Fitting an antibody Fv to a Streptomyces acyl carrier protein

The site on this Streptomyces acyl carrier protein poses a mixed chemical problem. Its helices display leucines and aromatic rings among a glutamate and several arginines, so a binder must cover greasy surface without leaving charges unpaired.

Target: MASSRERLVVLLVEVFEVDEQEIVPEASLGELGIDSLGALELHANIYRRWRLALEQNDAGTEMTVGEVCRRMDVAAGQMVRP

Starting Fv: VH: EVQLQESGPGLVKPSETLSLTCTVSGDSIIYYIANWIRQPPGRALEWMGYIFGSGRTSYSLSLRSRITISRDTSKNQYSLRLSSVTAADTAMYYCALERFIPSLSLYWGQGTTVTVSS VL: DIVLTQSPSSLSASVGDRVTITCRASESIEYDGIDQLHWFQQKPGKAPKLLIYLADNLQSGVPSRFSGSGSGTDFTLTISSLQPEDFATYYCQQEMRSRSTFGQGTKLEIK

Structure prediction before any mutation:
């Protein structure tokens, strides 16, 4: 199974044509050139590909790659405690 | 209730541009993948392309040199232009909206026939 | 483009029969085990109606006699007990890499 990071990187490169080198956990969606409508599209694609329904916040462009990954992990229902 | 209505000329001359508009009521198109799908008489469905509310498009490989899909979010409409048409482009044309969140919704227009004839 | 090949192209069956229709993709159409394959029913003069999404999920309002199965490249639509209203053309559709294609269709006729 691909990690949330691996999944998100593929999606950002394939659909949003983001330069893979810019995709780091601290980068915001806005810094990657993704506006608020693009963030809606990103969430729709995450659901379509992986059946992961993420909570959509109004501040979607300020959300970082790392936070999107965390939300993907939560949506997968995998709360693993060491 | 989300409703879709295709509109545009039913007859287009060869080599000219086919132009259709889908008018949507009941919800905003910004939440949807907005598709154009056609079906030649007696033949299979053919996906042509889509636009998302962001303005980002994707087109079938066979049509991508001749197709443009655009939207006007203030009018809640999206449109199809297909250039350099031939008789092979004669078909029923459908607009269709897909939304997966919060739940799967799929809406089709009733379709509009376009005939390419000299 | 990913080619979807349906079998058979047409078939005749009687009310009450169990019917199976297959769809084979020219390459895998999955993201991590989630198959991007949908099934539609189309009656003459009407827009298609979604039956099954993501290979095996029954769409709301669709009778439970319809089911989908398969994975990767090979998929099946099953009608467990054919009803008079099920005579139609059936299409599979894939949605990989932001593009889509339909199968050529399977016409189901009354015997």
């Amino acid at each position: 199974m691909a990690s949330s990071r691996e999944r998100l990187v593929v999606l950002l490169v394939e659909v949003f044509e983001v330069d893979e080198q810019e995709i780091v956990p601290e980068a915001s969606l806005g810094e990657l050139g993704i506006d608020s409508l693009g963030a809606l599209e990103l969430h729709a694609n995450i659901y379509r590909r992986w059946r992961l329904a993420l909570e959509q916040n109004d501040a979607g462009t300020e959300m970082t790659v790392g936070e999107v990954c965390r939300r993907m992990d939560v949506a997968a229902g995998q709360m693993v405690r060491p | 209730e989300v409703q879709l209505q295709e509109s545009g000329p039913g007859l287009v001359k060869p080599s000219e541009t086919l132009s259709l508009t889908c008018t949507v009521s009941g919800d905003s198109i910004i939440y949807y993948i907005a598709n154009w799908i056609r079906q030649p008489p007696g033949r299979a469905l053919e996906w042509m392309g889509y636009i998302f509310g962001s303005g980002r498009t994707s087109y079938s490989l066979s049509l991508r040199s001749r197709i443009t899909i655009s939207r006007d979010t203030s009018k809640n409409q999206y449109s199809l232009r297909l250039s350099s048409v031939t008789a092979a482009d004669t078909a029923m044309y459908y607009c269709a909206l897909e939304r997966f969140i919060p739940s799967l919704s799929l809406y089709w227009g009733q379709g509009t026939t376009v005939t390419v004839s000299s | 483009d990913i080619v979807l090949t349906q079998s058979p192209s047409s078939l005749s069956a009687s009310v009450g029969d169990r019917v199976t229709i297959t769809c084979r993709a020219s390459e895998s159409i999955e993201y991590d085990g989630i198959d991007q394959l949908h099934w539609f029913q189309q009656k003459p003069g009407k827009a298609p109606k979604l039956l099954i999404y993501l290979a095996d999920n029954l769409q709301s309002g669709v009778p439970s006699r319809f089911s989908g199965s398969g994975s990767g490249t090979d998929f099946t639509l099953t009608i467990s007990s054919l009803q008079p209203e099920d005579f139609a053309t059936y299409y599979c559709q894939q949605e990989m890499r932001s593009r889509s294609t339909f199968g050529q269709g399977t016409k189901l006729e009354i015997k």

HC and LC mark the antibody's heavy and light chains, each numbered sequentially; unprefixed residues belong to the target. All structures and effects on binding here come from computation, with no experiment behind them. Each trial alters the incumbent, the best design so far.

1. HC Phe52→Leu comes with LC Tyr31→Leu. The phenylalanine lies against Leu40, Glu41 and Ala44, the tyrosine against Arg49. Once both are introduced, the predicted interaction weakens, and the starting design stays. The pose shifts, HC Leu52 keeps Glu41 and Ala44 but not Leu40, and LC Leu31 still meets Arg49. A leucine offers that arginine no polar partner, though either change could be responsible.

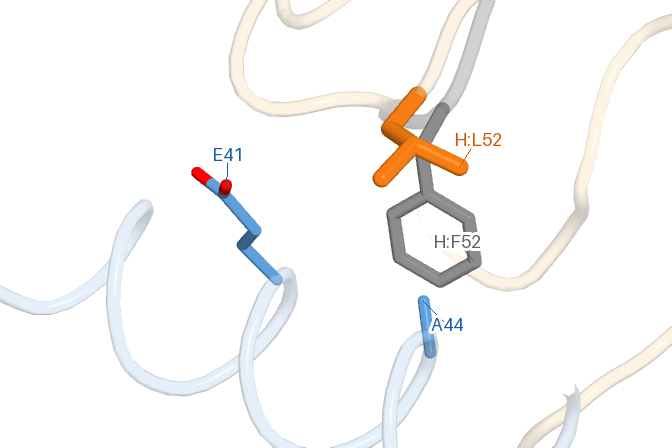
HC Phe52→Leu by Glu41 and Ala44, with the old binder laid onto the new pose (old side chain gray, new orange, target blue). The close-ups each come from a single predicted structure, whose polar contacts are dashed; the text counts only contacts that most of the models share.

2. Next are HC Ile30→Leu, HC Arg56→Ser and HC Glu98→Asp. The isoleucine touches Leu37, the arginine rests on Val15 and Phe16 and pairs with Glu41, and the glutamate has no lasting contact. The set seems to enhance predicted affinity and becomes the incumbent. In a shifted pose, HC Leu30 only grazes Leu37 and Leu40, HC Ser56 hydrogen-bonds to Glu41, and HC Asp98 bonds to Tyr47 and forms a salt bridge with Arg51. The shorter acid may be better placed, but this trial cannot divide the credit.

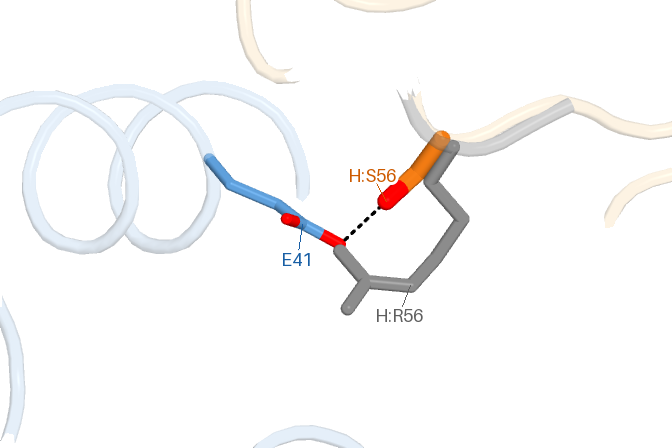
HC Arg56→Ser beside Glu41, with the old binder laid onto the new pose.

3. HC Ser56→Arg reverses one of those changes, replacing the hydroxyl that bonds to Glu41. If it were made, binding would probably be badly compromised, so the serine stays. Arginine restores the salt bridge with Glu41, yet HC Pro102, over in CDR-H3, loses Leu54 and Glu55. I infer that the long side chain disturbs how the Fv seats, costing more than the ion pair repays.

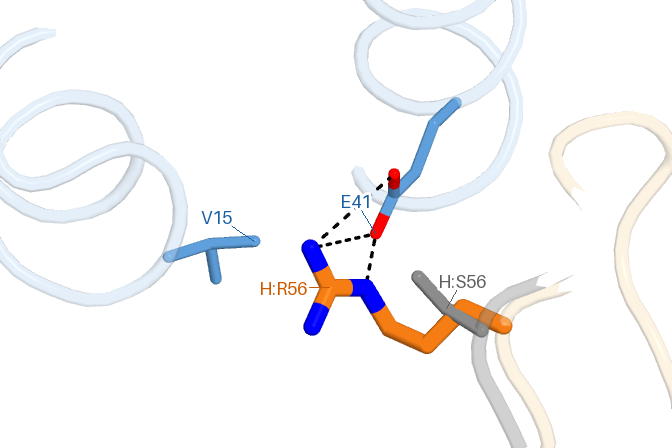
HC Ser56→Arg near Val15 and Glu41.

4. LC Asp32→Glu lengthens a CDR-L1 acid that pairs with Arg7 and both touches and hydrogen-bonds to Trp50 and Ala2, the latter through its backbone. The computed call is a loss, and the aspartate stays. Glutamate keeps only the Arg7 salt bridge. An extra methylene probably carries the carboxylate past its other partners.

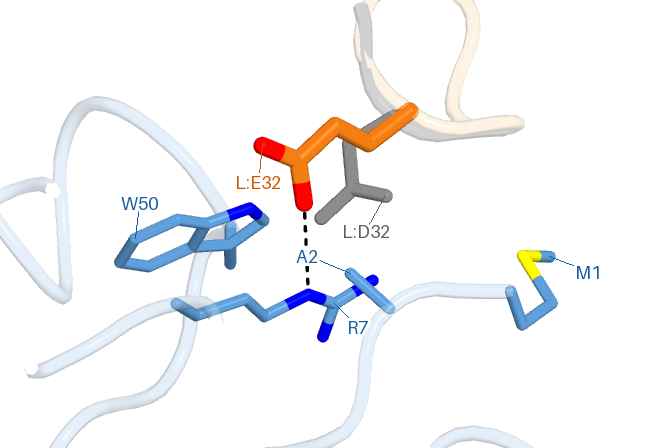
LC Asp32→Glu among Met1, Ala2, Arg7 and Trp50.

5. HC Phe52→Tyr and HC Phe100→Trp enlarge two rings. The first touches Glu41, Ala44 and Asn45; the second covers Leu40, His43, Ala44 and Tyr47. With both in place, the modelled interaction weakens sharply, and neither is kept. HC Trp100 covers the same residues, while HC Tyr52 bonds to Asn45 and HC Tyr50 to Arg48. These contacts do not explain the loss, though crowding against the helix is possible.

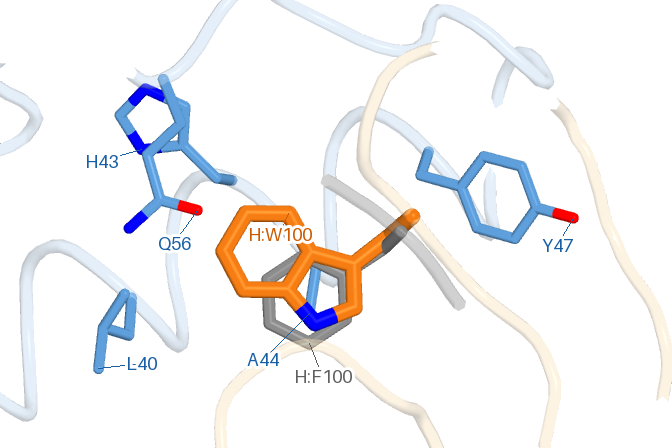
HC Phe100→Trp with Leu40, His43, Ala44, Tyr47 and Gln56.

6. HC Phe100→Leu, HC Ile101→Leu and LC Ile34→Met alter side chains that touch, respectively, the patch from Leu40 to Tyr47, Gln56 and Trp50. The combination appears to diminish predicted affinity greatly and is dropped. No reliable pose emerges, so there are no new contacts to read. Losing the broad ring is a plausible cause, but it is not isolated.

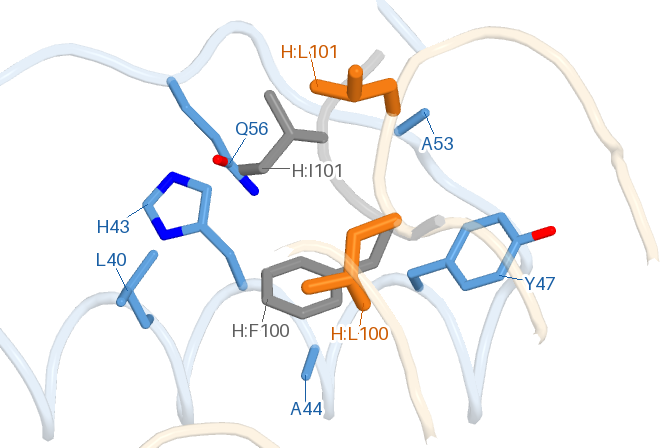
HC Phe100→Leu and HC Ile101→Leu with Leu40, His43, Ala44, Tyr47, Ala53 and Gln56.

7. HC Tyr31→His is combined with LC Tyr31→Asp and LC Ser98→Arg. The HC tyrosine rests on Leu40, the LC tyrosine bonds to Arg49 and touches Trp50, and the serine brushes Arg48. Binding would probably suffer severely, so the incumbent stands. LC Asp31 pairs with Arg49 and LC Arg98 bonds to Asn45, but HC His31 holds no contact, and HC Pro102 leaves Leu54 and Glu55. Lost nonpolar packing may outweigh the polar gains.

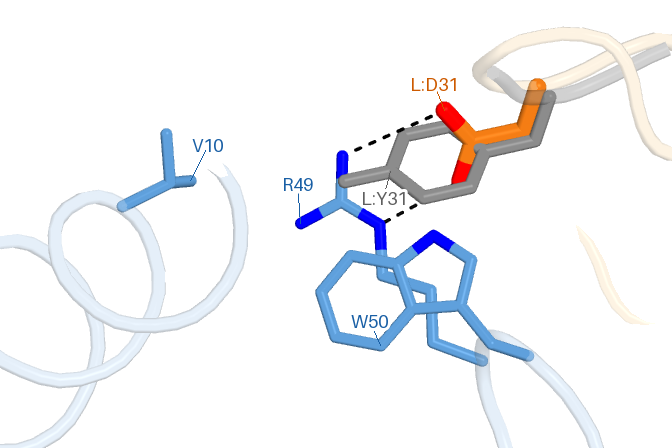
LC Tyr31→Asp near Val10, Arg49 and Trp50.

8. LC Arg99→Gln changes a CDR-L3 residue that has a backbone hydrogen bond with Arg48. The computed call is essentially no change, and the arginine stays. Glutamine keeps that bond, which suggests that the side chain matters little here.

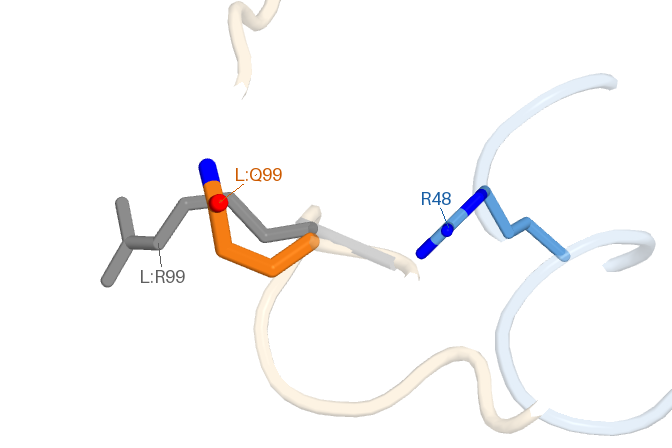
LC Arg99→Gln beside Arg48.

9. HC Ser56→Arg, HC Phe100→Leu and LC Ile34→Thr replace the hydroxyl at Glu41, the ring over Leu40 to Tyr47 and the isoleucine on Trp50. Once they are introduced, the predicted interaction weakens greatly, and all are discarded. The pose moves: HC Arg56 reaches Val15, Phe16 and Glu41, HC Leu100 retains only Ala44, and LC Thr34 leaves Trp50 for Arg49. The arginine was already costly alone, and thinner hydrophobic cover may add to the damage.

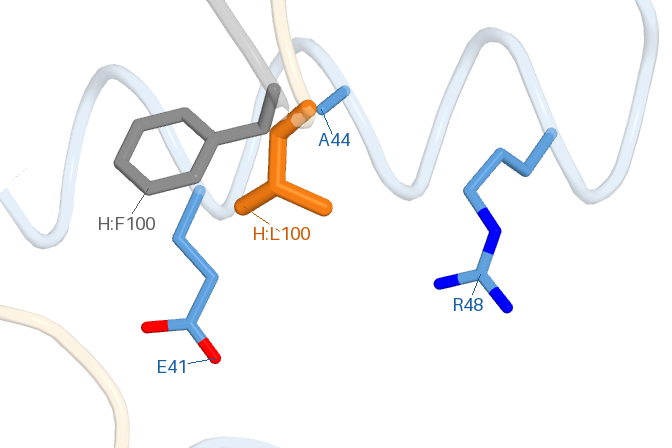
HC Phe100→Leu with Glu41, Ala44 and Arg48, the old binder laid onto the new pose.

10. HC Ile101→Val, HC Leu104→Ile and LC Ser100→Val alter residues that touch Gln56, touch Tyr47 and skim Arg48, respectively. They seem to diminish predicted affinity and are not kept. HC Val101 moves to His43, HC Ile104 stays on Tyr47, and LC Val100 finds no partner. HC Pro102 loses Leu54 and Glu55, and LC Arg99 its bond with Arg48, so these beta-branched replacements may subtly reshape the CDR3 loops.

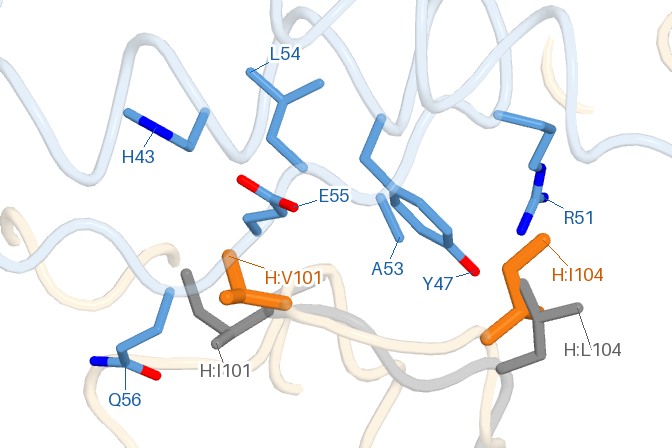
HC Ile101→Val and HC Leu104→Ile with His43, Tyr47, Arg51 and the stretch from Ala53 to Gln56.

11. HC Tyr31→His now comes alone, replacing the CDR-H1 ring on Leu40. If it were made, binding would probably be much poorer, so the tyrosine stays. Histidine again makes no lasting contact, and the shifted pose pulls HC Ile33 off Tyr47 and HC Tyr50 off Arg48. The smaller, more polar ring seems a poor partner for leucine, and could by itself account for trial 7.

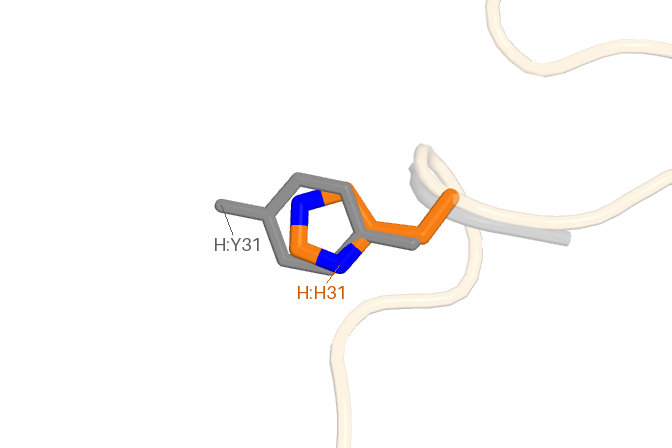
HC Tyr31→His, with the old binder laid onto the new pose and no target residue close enough to draw.

12. HC Leu106→Phe accompanies LC Tyr31→Asp. The leucine has no stable target contact, while the tyrosine bonds to Arg49 and lies against it and Trp50. The computed call is a gain, making this the incumbent. LC Asp31 gives up Trp50 for a salt bridge with Arg49, and HC Phe106 stays clear of the target. Charge pairing is the natural explanation, though an indirect effect of the phenylalanine on CDR-H3 remains possible.

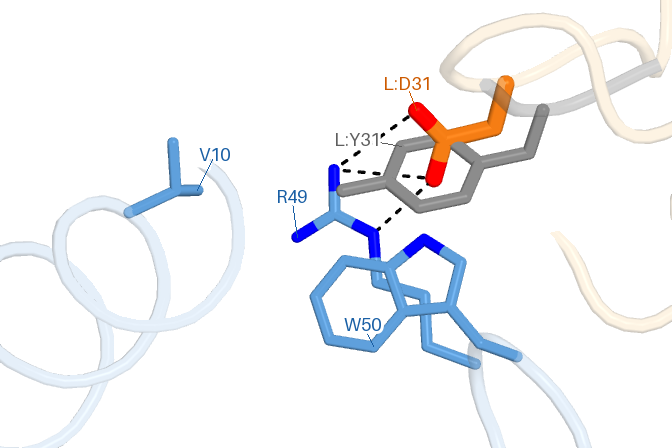
LC Tyr31→Asp with Val10, Arg49 and Trp50.

13. HC Tyr50→Gly removes the CDR-H2 ring that lies against Arg48. Without it, the modelled interaction weakens drastically, and the tyrosine is retained. The complex has no dependable pose. An aromatic face suits arginine, and glycine presumably leaves a gap while loosening the backbone.

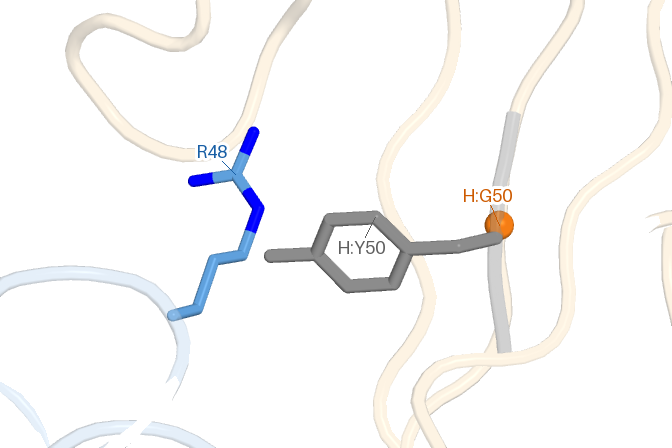
HC Tyr50→Gly near Arg48, with the variant laid onto the earlier design's pose.

14. HC Tyr50→Arg puts a long cation in place of the same ring on Arg48. It seems to diminish predicted affinity severely and is rejected. Again the pose is uncertain. Like charges may repel, but together with the glycine result this points to a need for the ring itself.

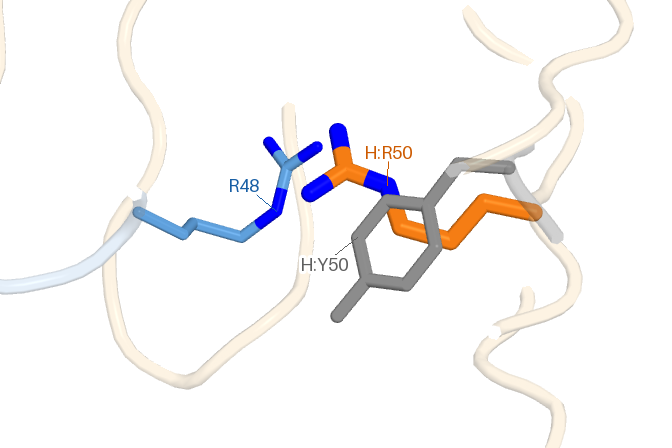
HC Tyr50→Arg near Arg48.

15. HC Phe52→Leu returns on its own, replacing the ring against Glu41, Ala44 and Asn45. Binding would probably improve, and this becomes the incumbent. Leucine keeps Glu41 and Ala44 and releases Asn45. No added contact explains the gain, though a smaller group may sit more easily on the helix. The loss in trial 1 may therefore reflect LC Leu31 or the different background.

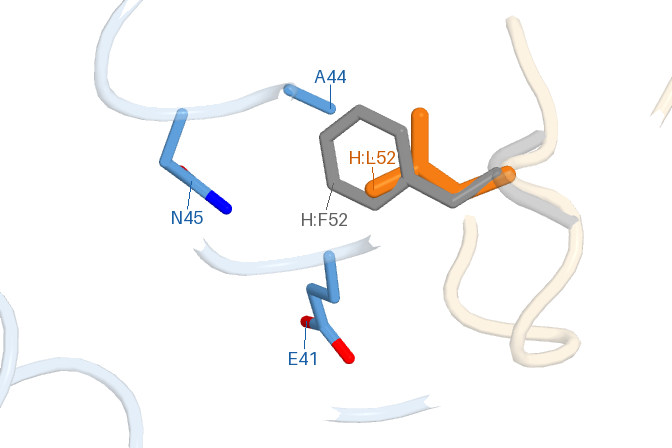
HC Phe52→Leu with Glu41, Ala44 and Asn45.

The best design overall carries HC Ile30→Leu, HC Phe52→Leu, HC Arg56→Ser, HC Glu98→Asp, HC Leu106→Phe and LC Tyr31→Asp. It is predicted to bind far better than the start, with a confidently modelled interface.

Final Fv: VH: EVQLQESGPGLVKPSETLSLTCTVSGDSILYYIANWIRQPPGRALEWMGYILGSGSTSYSLSLRSRITISRDTSKNQYSLRLSSVTAADTAMYYCALDRFIPSLSFYWGQGTTVTVSS VL: DIVLTQSPSSLSASVGDRVTITCRASESIEDDGIDQLHWFQQKPGKAPKLLIYLADNLQSGVPSRFSGSGSGTDFTLTISSLQPEDFATYYCQQEMRSRSTFGQGTKLEIK

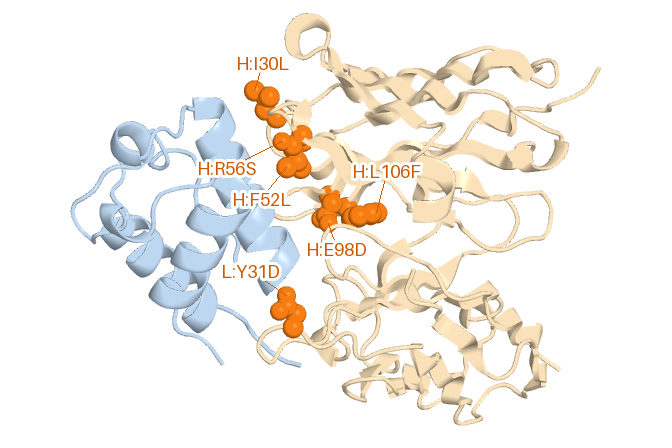
The final complex, with the target pale blue, the binder pale orange and side chains that differ from the start as orange spheres.

The predictions favor aromatic cover for the helix from Leu40 to Arg48: HC Tyr31 on Leu40, HC Tyr50 on Arg48 and, less certainly because it was never changed alone, HC Phe100 between them. Near Glu41 they prefer smaller groups, HC Leu52 for packing and HC Ser56 for a hydrogen bond. The target's arginines are met by acids, with LC Asp32 at Arg7, LC Asp31 at Arg49, HC Asp98 at Arg51 and LC Glu95 at Arg48 and Arg51. They disfavor histidine at HC 31, glycine or arginine at HC 50, a longer acid at LC 32, and arginine at HC 56, even though it forms a salt bridge.